The starting design is a 65-residue minibinder that rests its N-terminal loop and helices 1 and 3 against a bacterial NadR/Ttd14 AAA domain-containing protein.

Target: MKRVCIVGAESTGKTTLAARLAEHYRTNWVPEYGREYCVDKWKNGYTDTWTTGEFIAIALEQARREDEAARTANRVLICDTDALATSIWHERYINRPSPEVVAIAGRRRYDLYLLAGDEIPYEQDGVRDSGHVRHWMQQRFVEELTASKRPWTLLAGSLAARLSLAVNLIDGILLDGR

Starting binder: MEYLDYFDYFSLMFKLAKNLLKKGKFKNDKELFEALLKEAKKQLDPEEYEILKSIAELVFKEKER

Computed backbone of the complex, before any changes:
Amino acid sequence: MKRVCIVGAESTGKTTLAARLAEHYRTNWVPEYGREYCVDKWKNGYTDTWTTGEFIAIALEQARREDEAARTANRVLICDTDALATSIWHERYINRPSPEVVAIAGRRRYDLYLLAGDEIPYEQDGVRDSGHVRHWMQQRFVEELTASKRPWTLLAGSLAARLSLAVNLIDGILLDGR
Amino acid sequence: MEYLDYFDYFSLMFKLAKNLLKKGKFKNDKELFEALLKEAKKQLDPEEYEILKSIAELVFKEKER
Repeated sequence: MKRVCIVGAESTGKTTLAARLAEHYRTNWVPEYGREYCVDKWKNGYTDTWTTGEFIAIALEQARREDEAARTANRVLICDTDALATSIWHERYINRPSPEVVAIAGRRRYDLYLLAGDEIPYEQDGVRDSGHVRHWMQQRFVEELTASKRPWTLLAGSLAARLSLAVNLIDGILLDGR
Repeated sequence: MEYLDYFDYFSLMFKLAKNLLKKGKFKNDKELFEALLKEAKKQLDPEEYEILKSIAELVFKEKER
């Protein structure tokens, strides 16, 4: 069973890409649990504060759902985020890494990470300030994926271009998978 | 706003809802939702606004089930 994880900020089309890849391979995909967590938090009395414990819970539930989905996956499982991404979100909101979330991420293995690029049509306008924050997140993903020697590729350009590259890479993994 | 993900959008929605409820009263969640979107449109560029709108629709419209 091969596992492919898509990481990146929300504005990068990460979830759409995951769904399209799962459709292409006629397999399962694992949606980002953090979205469901936030919806439930909203319905149960949202507070604008976050704890390390909440990020630990999110990482553990994401991993549990991933393992459940893998049992019925068709040769490849498509994962929309993982515990590594959750660790970077923890840094964003708590301003330090969580050793616990890092440990969860270290116990997970993926055959390929696809980093959904944060590129917006910045050069069309020349003045989009929100690009700085998305670049910081992309830089953190690049740093962590490189430092941990996890196999990864940046996806850039249109959705069609990202999908085409992703399919080529995954096809290569499936051929190499014996 | 320098970084916009699910957490940031929920934080913004919370702040907007809190400010709107402080200024007035709403008969139902739909009125609050529409006022929230109107205020968000003033603060966000079009791409960010559409992301926030889709998240808000998920949260507010699920209550109508």

Helix 1 lays Tyr6, Phe7, Phe10 and Phe14 along a largely aromatic target surface, while helix 3 reaches target Val39, Trp42 and Lys43. All structures and effects on binding here are computed predictions, not measurements. Each mutant is built on and compared with the best design so far, the incumbent.

Phe7→Ile replaces a helix 1 ring that lies against target Cys38, Trp50, Phe55, Trp89 and Tyr93. The predicted grip is thereby greatly tightened, and the mutation is kept. Ile7 retains only Trp50, Phe55 and Tyr93, so a compact, branched side chain may simply fit this aromatic pocket better.

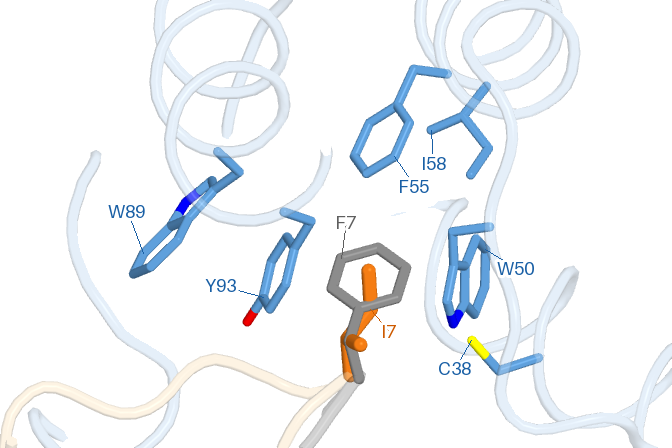
Phe7→Ile, with the old side chain gray, the new one orange, and target residues including Trp50, Phe55 and Tyr93 blue. Here and below, any dashes link polar atoms that lie close in one sampled model; the text goes by what most predictions agree on, which may be fewer bonds.

Ser11→Asn/Leu58→Glu/Phe60→Leu changes a helix 1 serine hydrogen-bonded to target Asp48, a helix 3 leucine against target Arg35 and Val39, and a phenylalanine with no lasting contact. The expected effect is stronger binding, and all three carry forward. Asn11 hydrogen-bonds to target Tyr46, and Glu58 forms a salt bridge with Arg35. Either pairing could help, but no mutation is isolated.

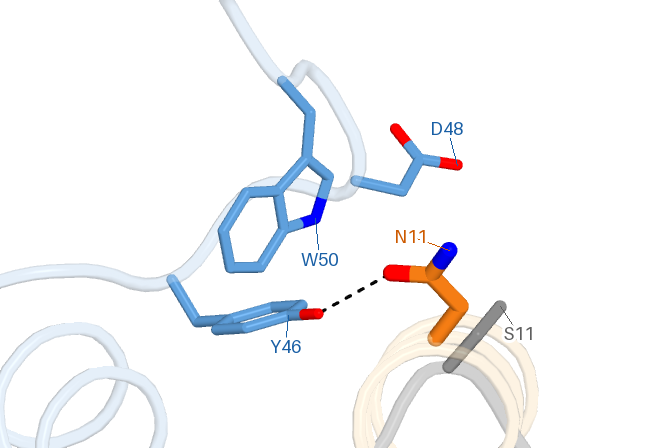
Ser11→Asn beside target Tyr46, Asp48 and Trp50.

Asp5→Tyr/Phe14→Trp alters a loop residue touching target Trp89, near the like charges of Glu10 and Glu32, and a ring lying on target Trp42, Tyr46, Thr47 and Asp48. This binder is predicted to bind about as tightly as the incumbent, which stays. Tyr5 and Trp14 hydrogen-bond to the target backbone at Ala9 and Tyr46 respectively, gains perhaps offset by contacts lost at binder Tyr3.

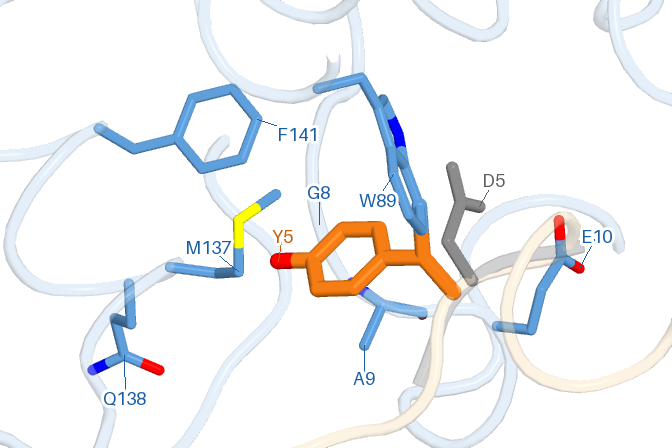
Asp5→Tyr near target Ala9, Glu10, Trp89 and Met137.

Glu62→Pro, in helix 3, replaces a side chain resting on target Val39. It probably makes little difference to modelled binding and is not kept. Pro62 only grazes target Lys43, suggesting that this position contributes little.

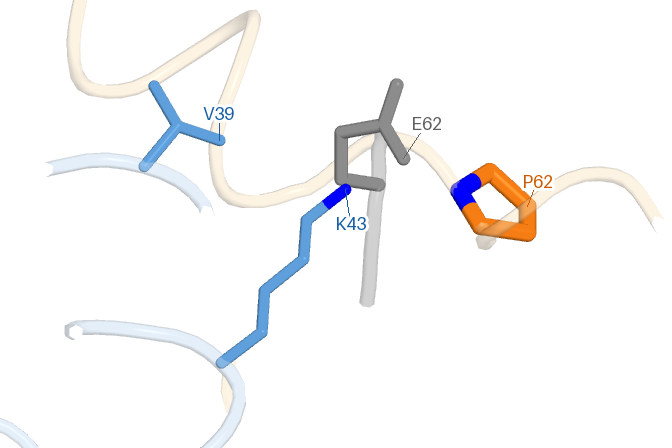
Glu62→Pro beside target Val39 and Lys43.

Phe10→Lys/Met13→Ser/Val59→Leu changes a ring covering target Cys38, Val39 and Tyr46, plus two residues against target Trp42. In the prediction it appears highly detrimental, and it is dropped. The binder cannot be placed reliably, so new contacts are unknown. Putting polar groups on a hydrophobic patch is a plausible cause.

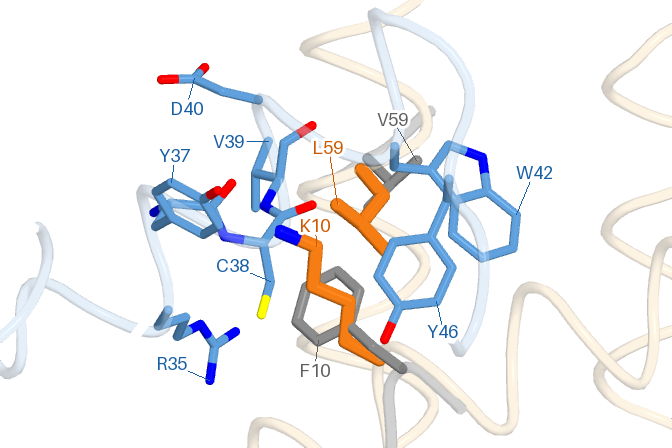
Phe10→Lys and Val59→Leu, laid onto the earlier pose, near target Cys38, Val39, Trp42 and Tyr46.

Ile7→Met/Glu62→Ile alters the residues in the target's Trp50, Phe55 and Tyr93 pocket and on its Val39. This form is predicted to grip far less tightly and is set aside. Met7 adds target Trp89 and Ile62 adds Lys43, while binder Tyr3 loses contacts. Since position 62 tolerates proline, the long, flexible methionine is the likelier cause, though it is not tested alone.

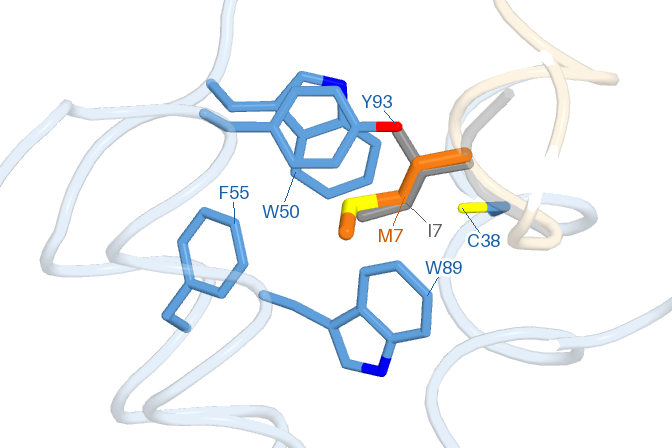
Ile7→Met among target Trp50, Phe55, Trp89 and Tyr93.

Tyr6→Lys/Ala17→Ser alters helix 1 where the tyrosine meets target Glu32, Gly34, Arg35 and Cys38 and the alanine brushes Trp42. The computed grip is greatly loosened, and the incumbent stands. No dependable bound arrangement emerges; lysine may be a poor substitute for a flat ring against the target helix.

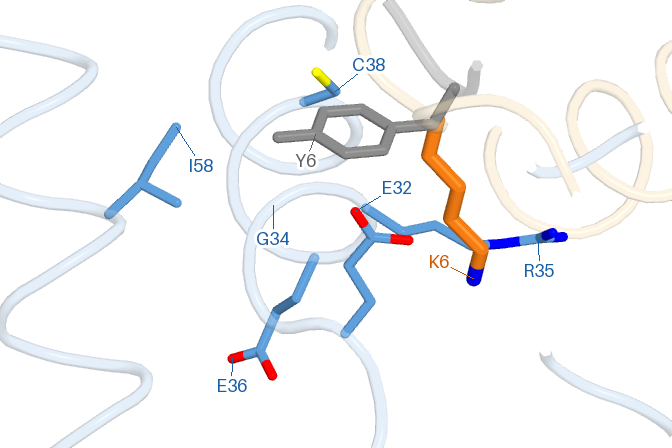
Tyr6→Lys, laid onto the earlier pose, near target Glu32, Gly34, Arg35 and Cys38.

Phe14→Tyr adds a hydroxyl to the ring on target Trp42, Tyr46, Thr47 and Asp48. This leaves predicted binding about as it is, and the incumbent remains. Tyr14 has the same neighbours, so the ring seems to be what matters.

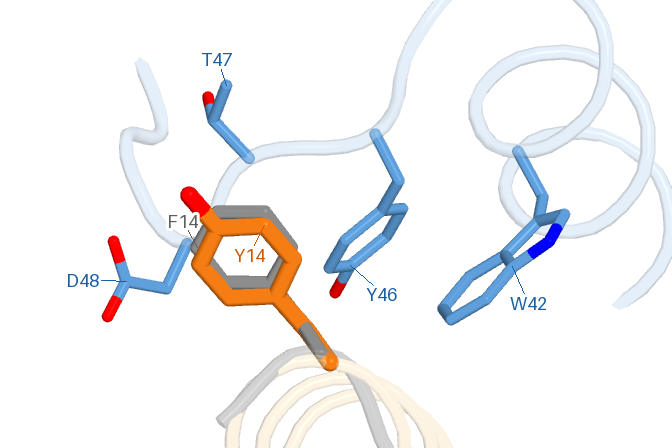
Phe14→Tyr against target Trp42, Tyr46, Thr47 and Asp48.

Asn11→Tyr replaces the amide that bonds to target Tyr46 and touches Asp48. Following it, the binder is expected to bind far less tightly, so asparagine stays. The mutant's placement is uncertain, possibly because the ring is too bulky beside this target loop.

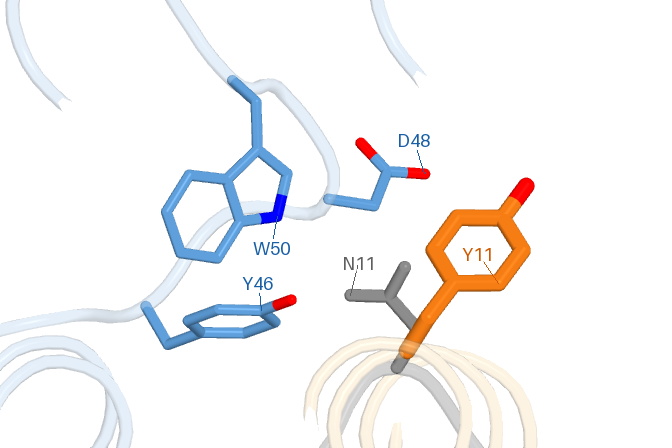
Asn11→Tyr near target Tyr46, Asp48 and Trp50.

Asn11→Thr puts a shorter, branched residue at that same contact with target Tyr46 and Asp48. It sharply impairs modelled binding and is dropped. Thr11 instead hydrogen-bonds to target Trp50 and touches Tyr93, while binder Tyr3 loses contacts, which suggests a less favorable seating.

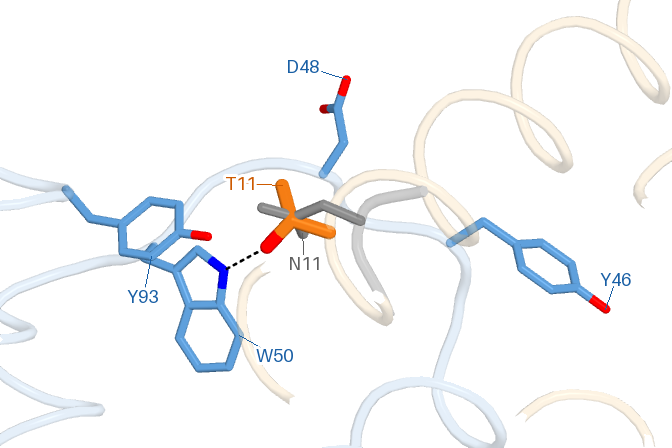
Asn11→Thr near target Tyr46, Asp48, Trp50 and Tyr93.

Leu4→Val/Met13→Phe changes a loop residue whose backbone bonds to target Glu10 and Ser11, and the methionine on target Trp42. The pair appears detrimental to predicted binding and is not kept. Val4 holds Glu10 but trades Ser11 for Arg92, Val133 and Arg134, while Phe13 stays on Trp42. A shifted binder loop may be responsible, though the mutations cannot be separated.

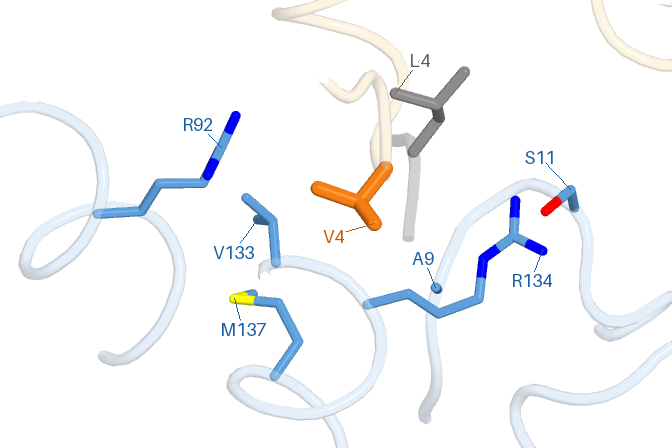
Leu4→Val near target Ser11, Arg92, Val133 and Arg134.

Ser54→Val/Val59→Arg alters helix 3 at a hydrogen bond to target Arg35 and a nonpolar contact with Trp42. This form is computed to grip far less tightly and is discarded. The binder sits differently, and neither new residue engages the target consistently. Losing the two contacts may unseat the helix.

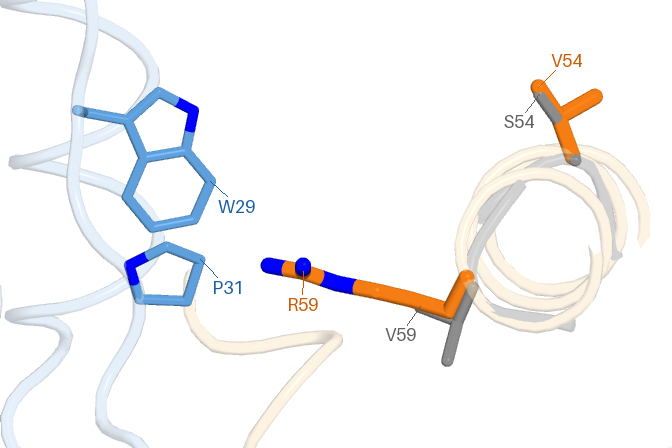
Ser54→Val/Val59→Arg, with the old binder laid onto the new pose and target Trp29 and Pro31 drawn.

Glu2→Gln neutralizes a loop residue that forms a salt bridge with target Arg92. The predicted grip is kept much as it was, and the incumbent holds. Gln2 bonds through its backbone to target Ser11, so the salt bridge seems replaceable.

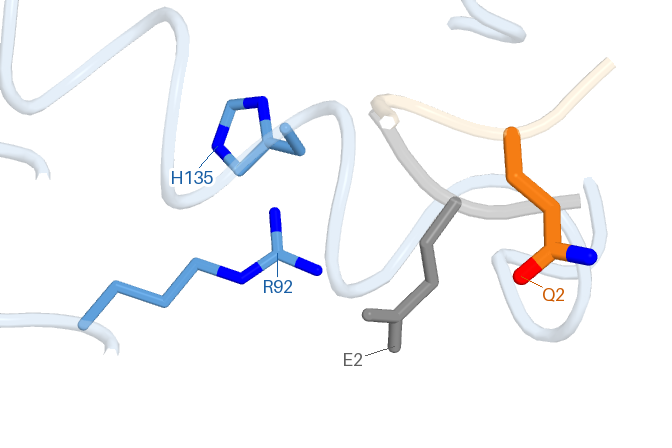
Glu2→Gln with target Arg92 and His135.

Asn11→Glu/Phe14→Arg puts charges at two positions that both contact target Tyr46 and Asp48. The expected effect is weaker binding, and neither is kept. Arg14 pairs with Asp48 and bonds to the Tyr46 backbone, but Glu11 loses the hydrogen bond to Tyr46 and sits close to Asp48. That loss and the repulsion may outweigh the gains.

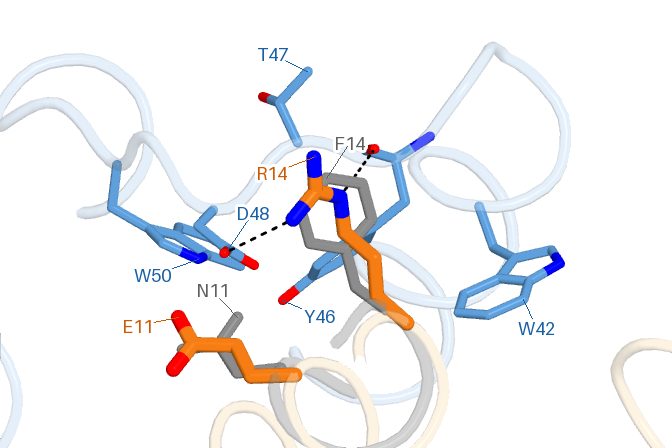
Asn11→Glu/Phe14→Arg beside target Trp42, Tyr46 and Asp48.

Asp5→Ile/Leu52→Phe changes the loop aspartate near target Trp89, Glu10 and Glu32, and a helix 3 leucine with no regular target partner. This binder is predicted to bind more tightly and becomes the incumbent. Ile5 lies against target Trp89 and Tyr93, while Phe52 stays off the interface. Hydrophobic fit at position 5 is a plausible reason, though it is not isolated. Charge removal alone may not suffice, since the Tyr5 mutant shows no gain.

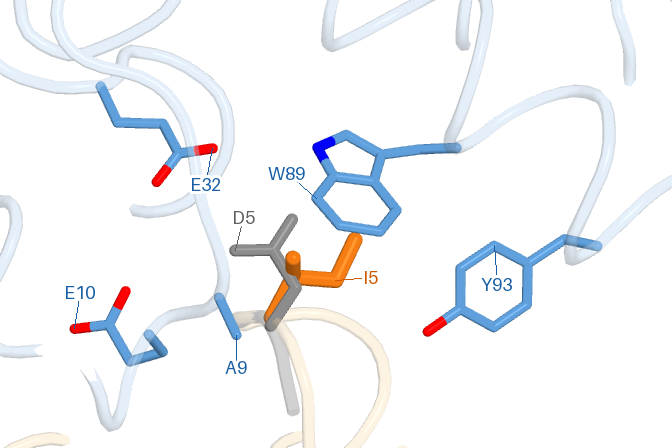
Asp5→Ile near target Glu10, Glu32, Trp89 and Tyr93.

Phe10→Met/Phe14→Glu/Glu58→Lys replaces two rings against target Trp42 and Tyr46 and reverses the charge paired with target Arg35. It severely impairs computed binding and is dropped. No trustworthy placement results. Lost aromatic packing and repulsion from Arg35 could both contribute.

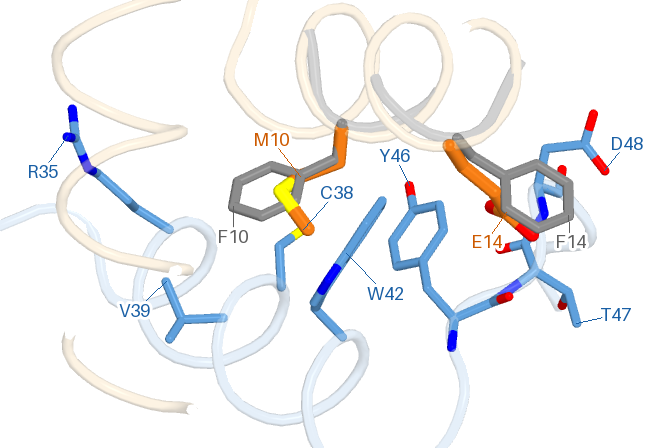
Phe10→Met and Phe14→Glu, laid onto the earlier pose, near target Val39, Trp42, Tyr46 and Asp48.

The best design carries Asp5→Ile/Phe7→Ile/Ser11→Asn/Leu52→Phe/Leu58→Glu/Phe60→Leu. It is predicted to bind far better than the start, with a confidently modelled interface.

Final binder: MEYLIYIDYFNLMFKLAKNLLKKGKFKNDKELFEALLKEAKKQLDPEEYEIFKSIAEEVLKEKER

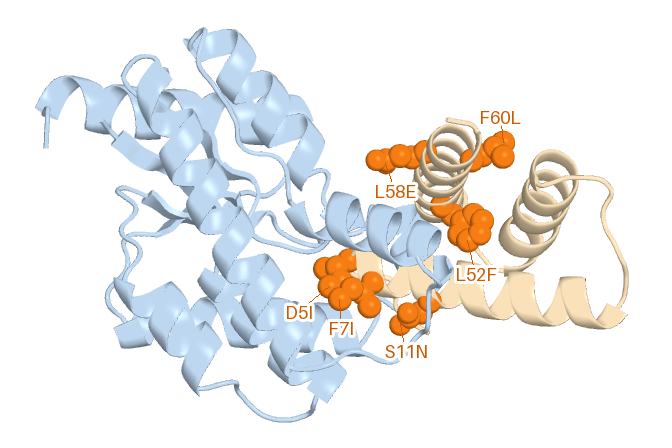
The final complex, with the target pale blue, the binder pale orange and side chains that differ from the start as orange spheres.

The predictions favor an interface carried by binder helix 1. The clearest preference is isoleucine at 7, in the pocket of target Trp50, Phe55 and Tyr93. Position 11 favors asparagine, bonded to target Tyr46, over tyrosine or threonine. Rings at 6, 10 and 14 seem worth keeping against the target surface from Glu32 to Asp48, although the evidence for losing them comes from combined mutants. Binder Asp8 pairs with target Arg92 but is never varied.

Around that core, the favored design has isoleucine at 5 against target Trp89 and Tyr93, serine at 54 and glutamate at 58 for target Arg35, and nonpolar residues at 13 and 59 on target Trp42. Binder positions 2 and 62 look more forgiving. The predictions argue against charges on the target's hydrophobic patch around Val39 and Trp42, and against like charges beside its Asp48 or Arg35. They also suggest that how well a side chain fits matters more than how many residues it reaches.